User: How can a nanobody suit a surface where acidic, basic and oily side chains lie close together? The target is the flagellar secretion chaperone FliS from Paenibacillus.

Target: MEQRAQNHYMTTQVQTASPGELTLMLYNGCIKFVKLAKSSIEQAKPDDKHQHIVRAQNIIEELQVTLNMEYDISKNLFSLYDYMLHLLNQSDMRKDVEPLIECLGLLTGLRDTWGEAVKEVKLNNKVSI

Starting nanobody: QVQLVESGGGSVQAGGSLRLSCAASGSISSFNRMGWYRQAPGKQRELVAAIKNDGKTGYADFVKGRFTISRDNAKNTVYLQMNSLKPEDTAVYYCKAVTSFTADDIYLDSYWGQGTQVTVSS

Backbone model:
Amino acid sequence: MEQRAQNHYMTTQVQTASPGELTLMLYNGCIKFVKLAKSSIEQAKPDDKHQHIVRAQNIIEELQVTLNMEYDISKNLFSLYDYMLHLLNQSDMRKDVEPLIECLGLLTGLRDTWGEAVKEVKLNNKVSI
Amino acid sequence: QVQLVESGGGSVQAGGSLRLSCAASGSISSFNRMGWYRQAPGKQRELVAAIKNDGKTGYADFVKGRFTISRDNAKNTVYLQMNSLKPEDTAVYYCKAVTSFTADDIYLDSYWGQGTQVTVSS
């Protein structure tokens, strides 16, 4: 079966991604798990819901740990990530989709902003000689 | 599966020092990162410090300059050196290990230790 090839491919993508590309991959992964958590609540599957929330939280913590805290924007992002972790905890404890909807909005905005930034860097690098 | 055992907690007076240890039952070099979190009564658990497999460290803003995270891969142990302790540092401190990315998607699984109490009296 293709699972070992898929495992190798994903591991390679992560190992070769630029820091901006890895951040985008992390946002997309987090969005996926928050959506899965929402679906799990709607289907009354609490064990699946908890697993998806933990995976989303682990991704947000990865983003948090990589911040360079010497910049004021990083302090603001750190606090925003703390708020998102709080939303995920509330959803997990209460089996409530409303905190997930708010978290998705924040994640989507961050993902779109980073996606544009990564695209601009790549265009500038290709133009440089 | 992976077991994490914290030690080194205890009671100290303000200004004192403690060194926390987190011993893992398996190789810590295979984890994407390890870290220390704390939870005071009535508060949410919060990041204190983390160290990635490439050696990069991250600290919560409230701990910068007072705490140092380090690791010893040969002993499969992560340390948190805590200096200049304040009463607001009183909490249960948890070790966390976060796995490498899995084959299916970008996601990270995690393991937690049982926690060790740190109490700082004024």
């Amino acid at each position: 079966m293709e699972q070992r090839a898929q495992n190798h491919y994903m591991t390679t993508q992560v190992q070769t991604a630029s820091p901006g590309e890895l951040t985008l991959m992390l946002y997309n992964g987090c969005i996926k798990f928050v959506k899965l958590a929402k679906s799990s609540i709607e289907q009354a599957k609490p064990d699946d819901k908890h697993q998806h929330i933990v995976r989303a939280q682990n991704i947000i913590e990865e983003l948090q740990v990589t911040l360079n805290m010497e910049y004021d924007i990083s302090k603001n992002l750190f606090s925003l990530y703390d708020y998102m972790l709080h939303l995920l905890n509330q959803s997990d404890m209460r089996k409530d989709v409303e905190p997930l909807i708010e978290c998705l909005g924040l994640l989507t905005g961050l993902r779109d902003t980073w996606g544009e930034a990564v695209k601009e860097v790549k265009l500038n690098n290709k133009v440089s000689i | 599966q992976v077991q994490l055992v914290e030690s080194g907690g205890g009671s100290v007076q303000a200004g004192g020092s403690l060194r926390l240890s987190c011993a893992a039952s398996g190789s810590i070099s295979s984890f994407n990162r390890m870290g220390w979190y704390r939870q005071a009564p009535g508060k949410q658990r919060e990041l204190v410090a983390a160290i990635k497999n490439d050696g990069k460290t991250g600290y919560a803003d409230f701990v910068k300059g007072r705490f140092t995270i380090s690791r010893d891969n040969a002993k499969n142990t992560v340390y948190l050196q805590m200096n200049s302790l304040k009463p607001e540092d009183t909490a249960v401190y948890y070790c966390k290990a976060v796995t490498s990315f899995t084959a299916d998607d970008i996601y990270l699984d995690s393991y937690w230790g049982q926690g060790t109490q740190v109490t700082v009296s004024s």

Advisor: It has to cover the oily groups without stranding charges. Initially, binder Arg33, Lys52 and Lys96 face target Glu61 and Glu62, while the CDR3 loop reaches target Met25, Leu26 and Phe33. Numbering is sequential along each chain, not by an antibody scheme. All structures and outcomes here are computed, so real binding may differ.

User: What does Lys52Arg/Ser100Met do?

Advisor: It is predicted to be harmful. In CDR2, Arg52 trades lysine's salt bridge to target Glu62 for contact with target Val65, while Met100 in CDR3 only grazes FliS. The binder shifts, losing two more polar links to the glutamates, which may explain the decline.

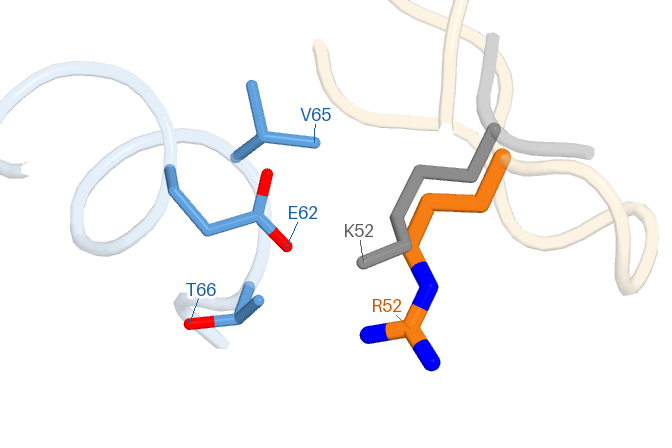
Lys52Arg, with the old side chain gray, the new orange, and target Glu62, Val65 and Thr66 blue. Only one of the repeated predictions is pictured each time, with dashes for its possible hydrogen bonds; the description keeps to bonds found in a majority of the models.

User: And Asn32Tyr/Lys52Arg?

Advisor: This variant is predicted to be harmless, without being an advance. Here Arg52 keeps the bridge to target Glu62, and Tyr32 in CDR1 retains asparagine's hydrogen bond to that glutamate while adding packing. Binder Arg33 loses target Glu61, possibly offsetting any gain.

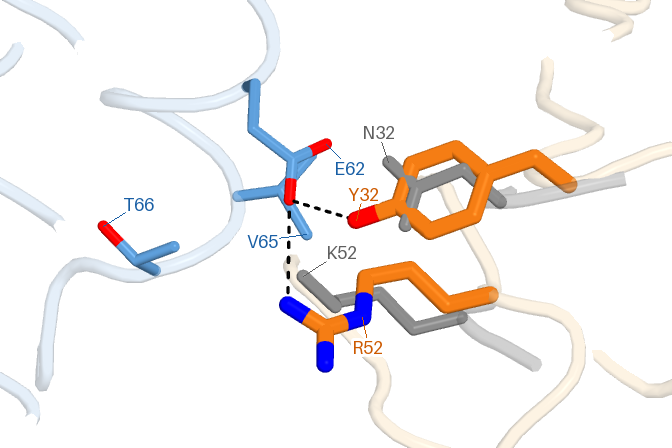
Asn32Tyr/Lys52Arg near target Glu62, Val65 and Thr66.

User: How about Gly58Pro/Asp109Arg?

Advisor: The predicted effect is strongly negative. Arg109 in CDR3 forfeits aspartate's salt bridge to target Arg55. Pro58 rests against target Val65, but binder Lys52 loses its bridge and Ile106 its hydrophobic contacts. Proline may strain CDR2, or the arginines may repel; the pair does not separate these causes.

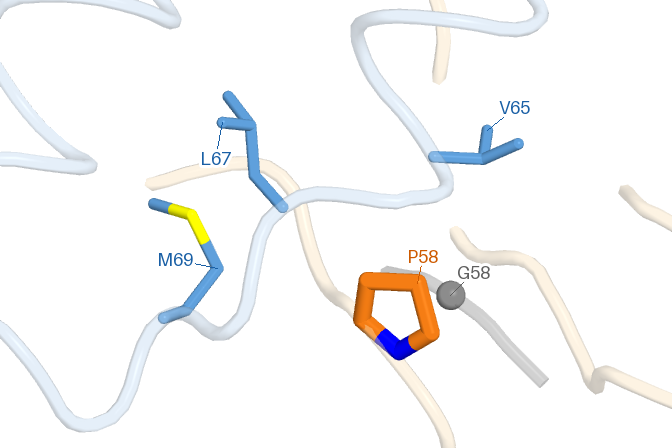
Gly58Pro with target Val65, Leu67 and Met69.

User: What happens with Ile106Arg/Asp109Tyr?

Advisor: The predicted effect is neutral. Arg106 abandons isoleucine's contacts with target Met25 and Leu26, and Tyr109 gives up the bridge to target Arg55. The binder resettles, with Val98 against target Asn58 and Leu108 against target Arg55, which perhaps compensates.

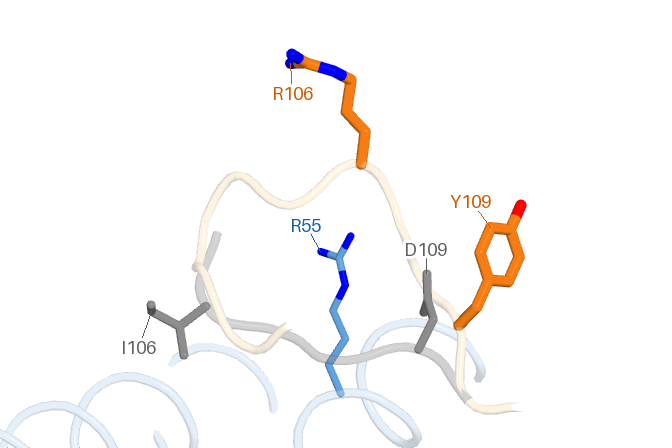
Ile106Arg/Asp109Tyr near target Arg55, with the old binder overlaid on the new pose.

User: And Arg33Gly/Phe101Leu?

Advisor: This is predicted to be very harmful. Glycine strips CDR1 of salt bridges to target Glu61 and Glu62 and a hydrogen bond to the backbone of target Asn58. In CDR3, the smaller Leu101 keeps target Val14 but no longer reaches target Leu22 or Leu26. Either loss could matter.

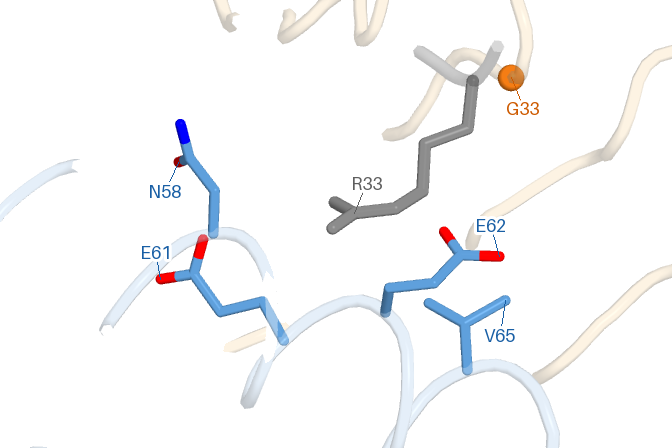
Arg33Gly with target Asn58, Glu61, Glu62 and Val65.

User: What about Asn32Tyr/Leu108Met?

Advisor: It is predicted to be helpful, and replaces the starting design as the incumbent. Tyr32 again adds packing on target Glu62. In CDR3, Met108 keeps leucine's contacts with target Asn58 and Glu62 as the pose shifts. Flexible methionine may fit more comfortably, but the contacts do not settle which substitution helps.

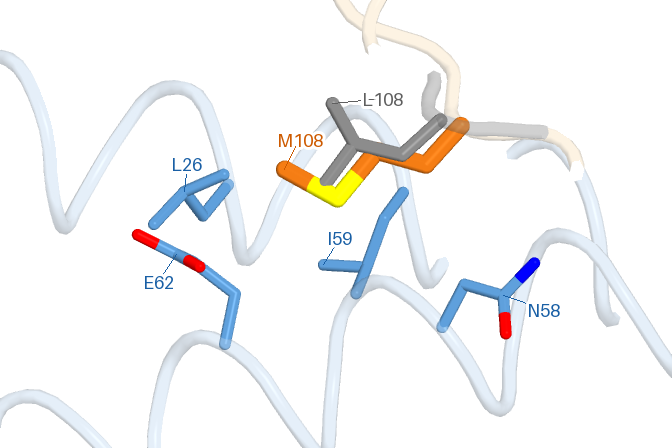
Leu108Met among target Leu26, Asn58, Ile59 and Glu62.

User: How does Ala103His/Ile106Val compare with that?

Advisor: These CDR3 substitutions are predicted to be harmless, and the incumbent stays. Ala103 only brushes target Thr11, and histidine finds no lasting partner. Val106 covers target Met25 and Leu26 as isoleucine does, so a smaller branched side chain seems sufficient.

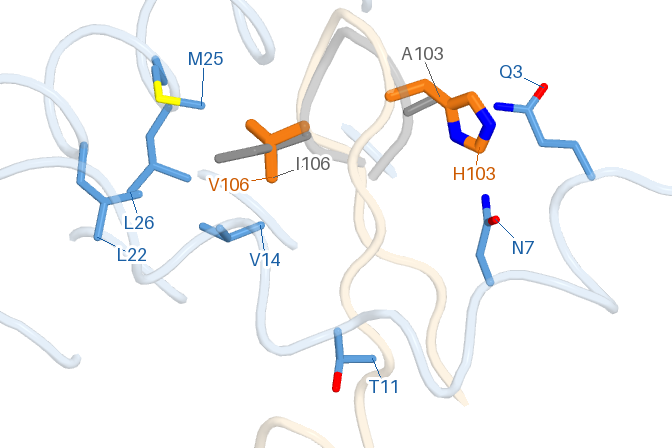
Ala103His/Ile106Val with target residues including Thr11, Met25 and Leu26.

User: And Thr57Lys/Asp109Pro?

Advisor: Little changes: the predicted effect is neutral. Position 57 in CDR2 skims target Val65 either way. Pro109 drops the bridge to target Arg55, while a shift brings binder Ile106 and Met108 onto target Ile59. That bridge again looks dispensable, at least when new packing appears.

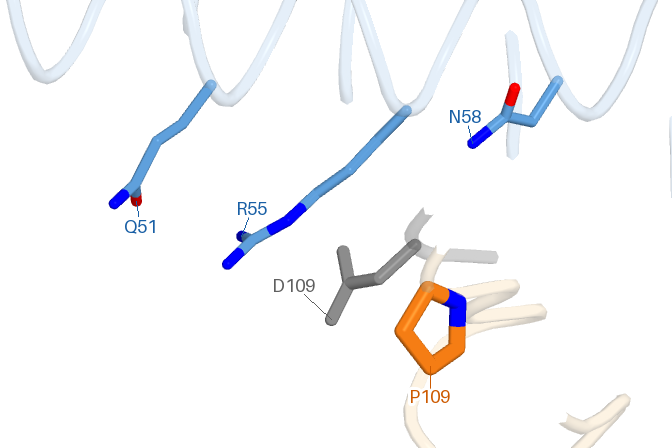
Asp109Pro near target Gln51, Arg55 and Asn58.

User: What does Lys56Ile/Gly58Ser do?

Advisor: This CDR2 pair is predicted to be harmful. Ile56 loses lysine's contact with target Thr66, and although Ser58 sits more firmly against target Val65, framework Ala60 leaves target Phe78. Those losses may outweigh the gains.

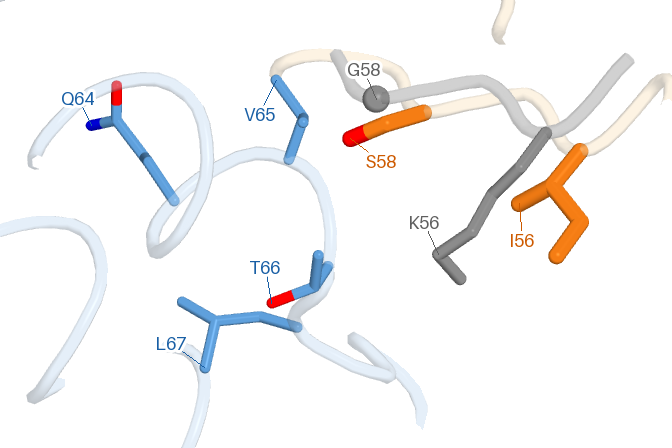
Lys56Ile/Gly58Ser beside target Gln64, Val65, Thr66 and Leu67.

User: And Lys56Ile/Ser100Met?

Advisor: The predicted effect is positive, making this the incumbent. Ile56 again loses target Thr66, but Met100 lies against target Met10, where serine had no steady partner. Binder Thr102 gains target Val14, and Tyr107 hydrogen-bonds to target Lys32. Better CDR3 packing is a plausible cause, though each substitution also appears in a harmful variant, so context seems to matter.

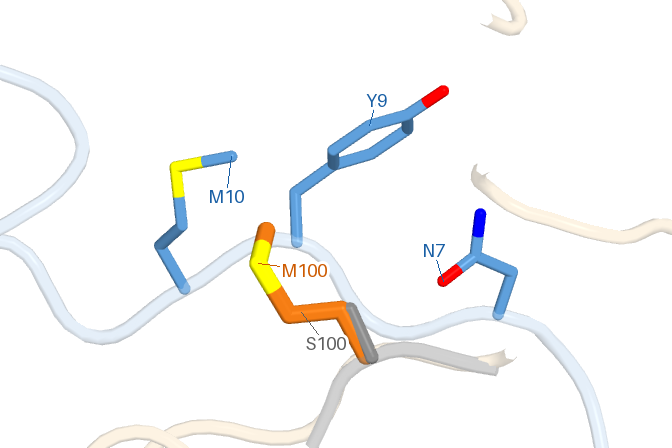
Ser100Met near target Asn7, Tyr9 and Met10.

User: How about Tyr32Glu/Met108Phe?

Advisor: It is predicted to be harmful. Glu32 replaces tyrosine's hydrogen bond and packing with a negative charge beside target Glu62. Phe108 keeps methionine's contacts and adds target Leu26, so repulsion seems the likelier cause, though the ring's bulk may contribute.

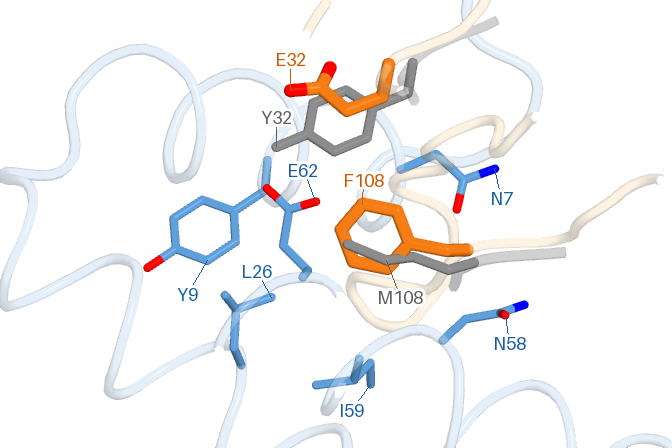
Tyr32Glu/Met108Phe with target residues including Leu26, Asn58, Ile59 and Glu62.

User: What follows from Ser27Ala/Tyr107Arg?

Advisor: The predicted effect is neutral. In CDR1, Ala27 loses only a glancing contact with target Arg4. Arg107 gives up the hydrogen bond to target Lys32 but still lies along target Phe33 and Arg55. Its long side chain may stand in for the ring despite the neighboring positive charge.

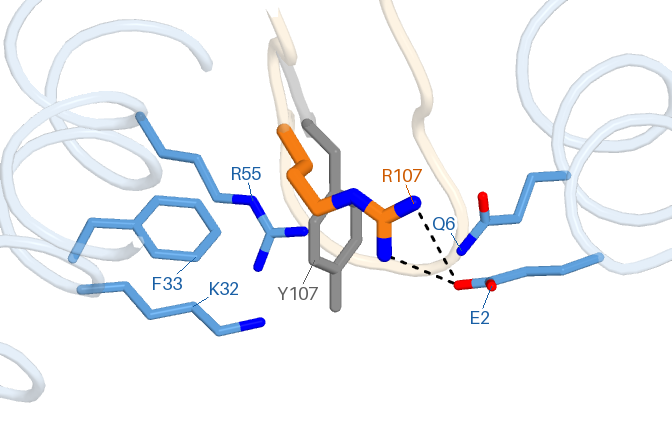
Tyr107Arg with target residues including Lys32, Phe33 and Arg55.

User: And Tyr59His/Thr102Val?

Advisor: This variant is predicted to be harmless but no better. Either ring at CDR2 position 59 only grazes target Met69 and Phe78. Val102 exchanges threonine's hydrogen bond to the target Thr11 backbone, and its contact with target Val14, for packing against target Met10, apparently an even trade.

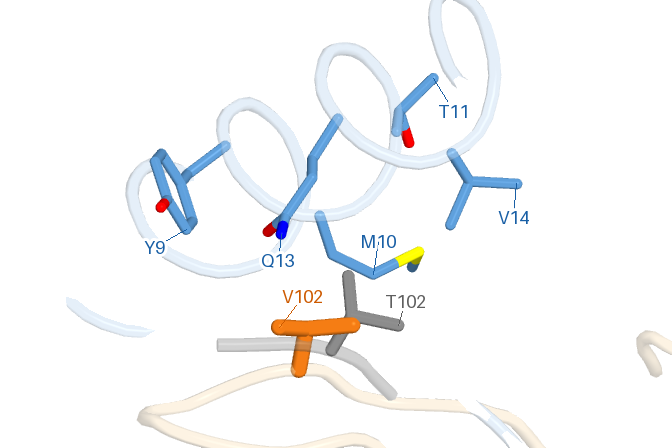
Thr102Val with target residues including Met10, Thr11 and Val14.

User: What about Ser29Ile/Lys52Leu?

Advisor: The predicted effect is strongly negative. The variant cannot be placed reliably, so its contacts are unknown. Ser29 in CDR1 has no steady partner, whereas Lys52 forms a salt bridge to target Glu62 that leucine cannot make. The missing charge is therefore the main suspect.

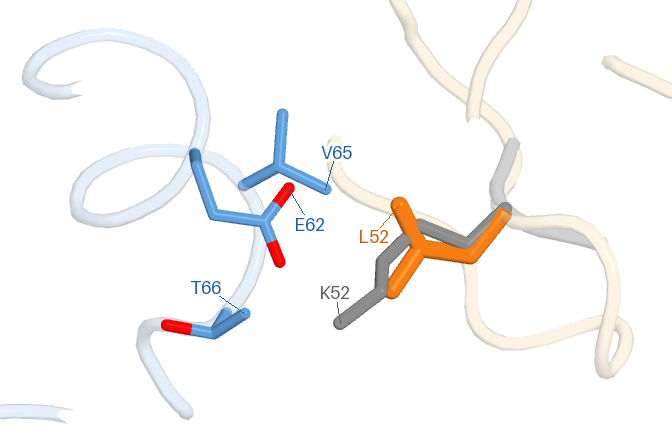
Lys52Leu overlaid on the earlier design's pose, near target Glu62, Val65 and Thr66.

User: And Gly58His/Ile106Val?

Advisor: The pair is predicted to be harmless, leaving the incumbent in place. His58 reaches target Val65 and Phe78, but the binder shifts and its Ala50 and Leu47 lose those same partners, so the changes may cancel. Val106 still covers target Met25 and Leu26.

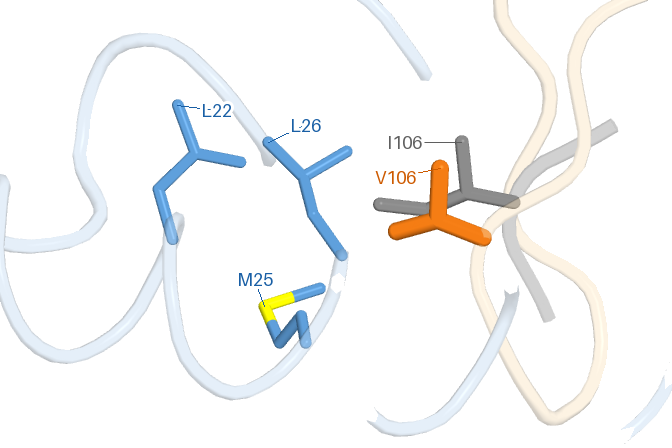
Ile106Val beside target Leu22, Met25 and Leu26.

User: Which design is best overall?

Advisor: The one carrying Asn32Tyr/Lys56Ile/Ser100Met/Leu108Met, whose combined predicted effect is strongly positive relative to the start. Its interface is modelled with confidence.

Sequence: QVQLVESGGGSVQAGGSLRLSCAASGSISSFYRMGWYRQAPGKQRELVAAIKNDGITGYADFVKGRFTISRDNAKNTVYLQMNSLKPEDTAVYYCKAVTMFTADDIYMDSYWGQGTQVTVSS

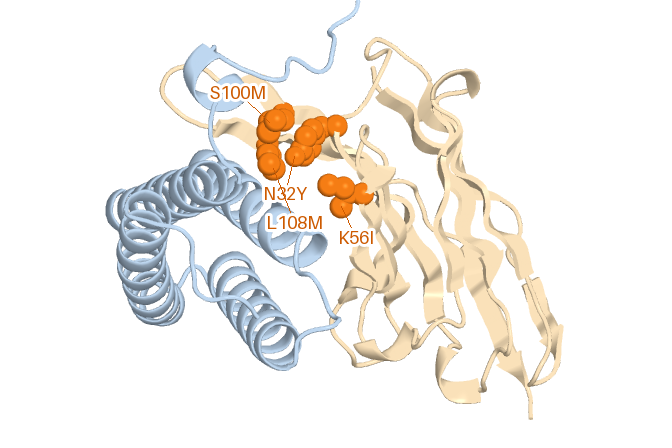
The final complex, with FliS pale blue, the binder pale orange and the substituted side chains as orange spheres.

User: So what does this target want from a binder?

Advisor: The predictions favor positive charges and hydrogen-bond donors around target Glu61 and Glu62: binder Arg33, Lys52 and Lys96, supported by Tyr32 and Tyr37. They also favor hydrophobic CDR3 packing, with Met100 on target Met10 and Met108 against target Asn58, Ile59 and Glu62, although neither substitution is tested alone. Binder positions 102, 106 and 107 contribute contacts but accept alternatives, and 109 tolerates tyrosine or proline.

On the evidence of paired substitutions, the predictions disfavor removing the binder's positive charge at 33 or 52, placing an acid at 32, or putting arginine at 109. Proline and serine at binder position 58 also warrant caution, though histidine is tolerated there.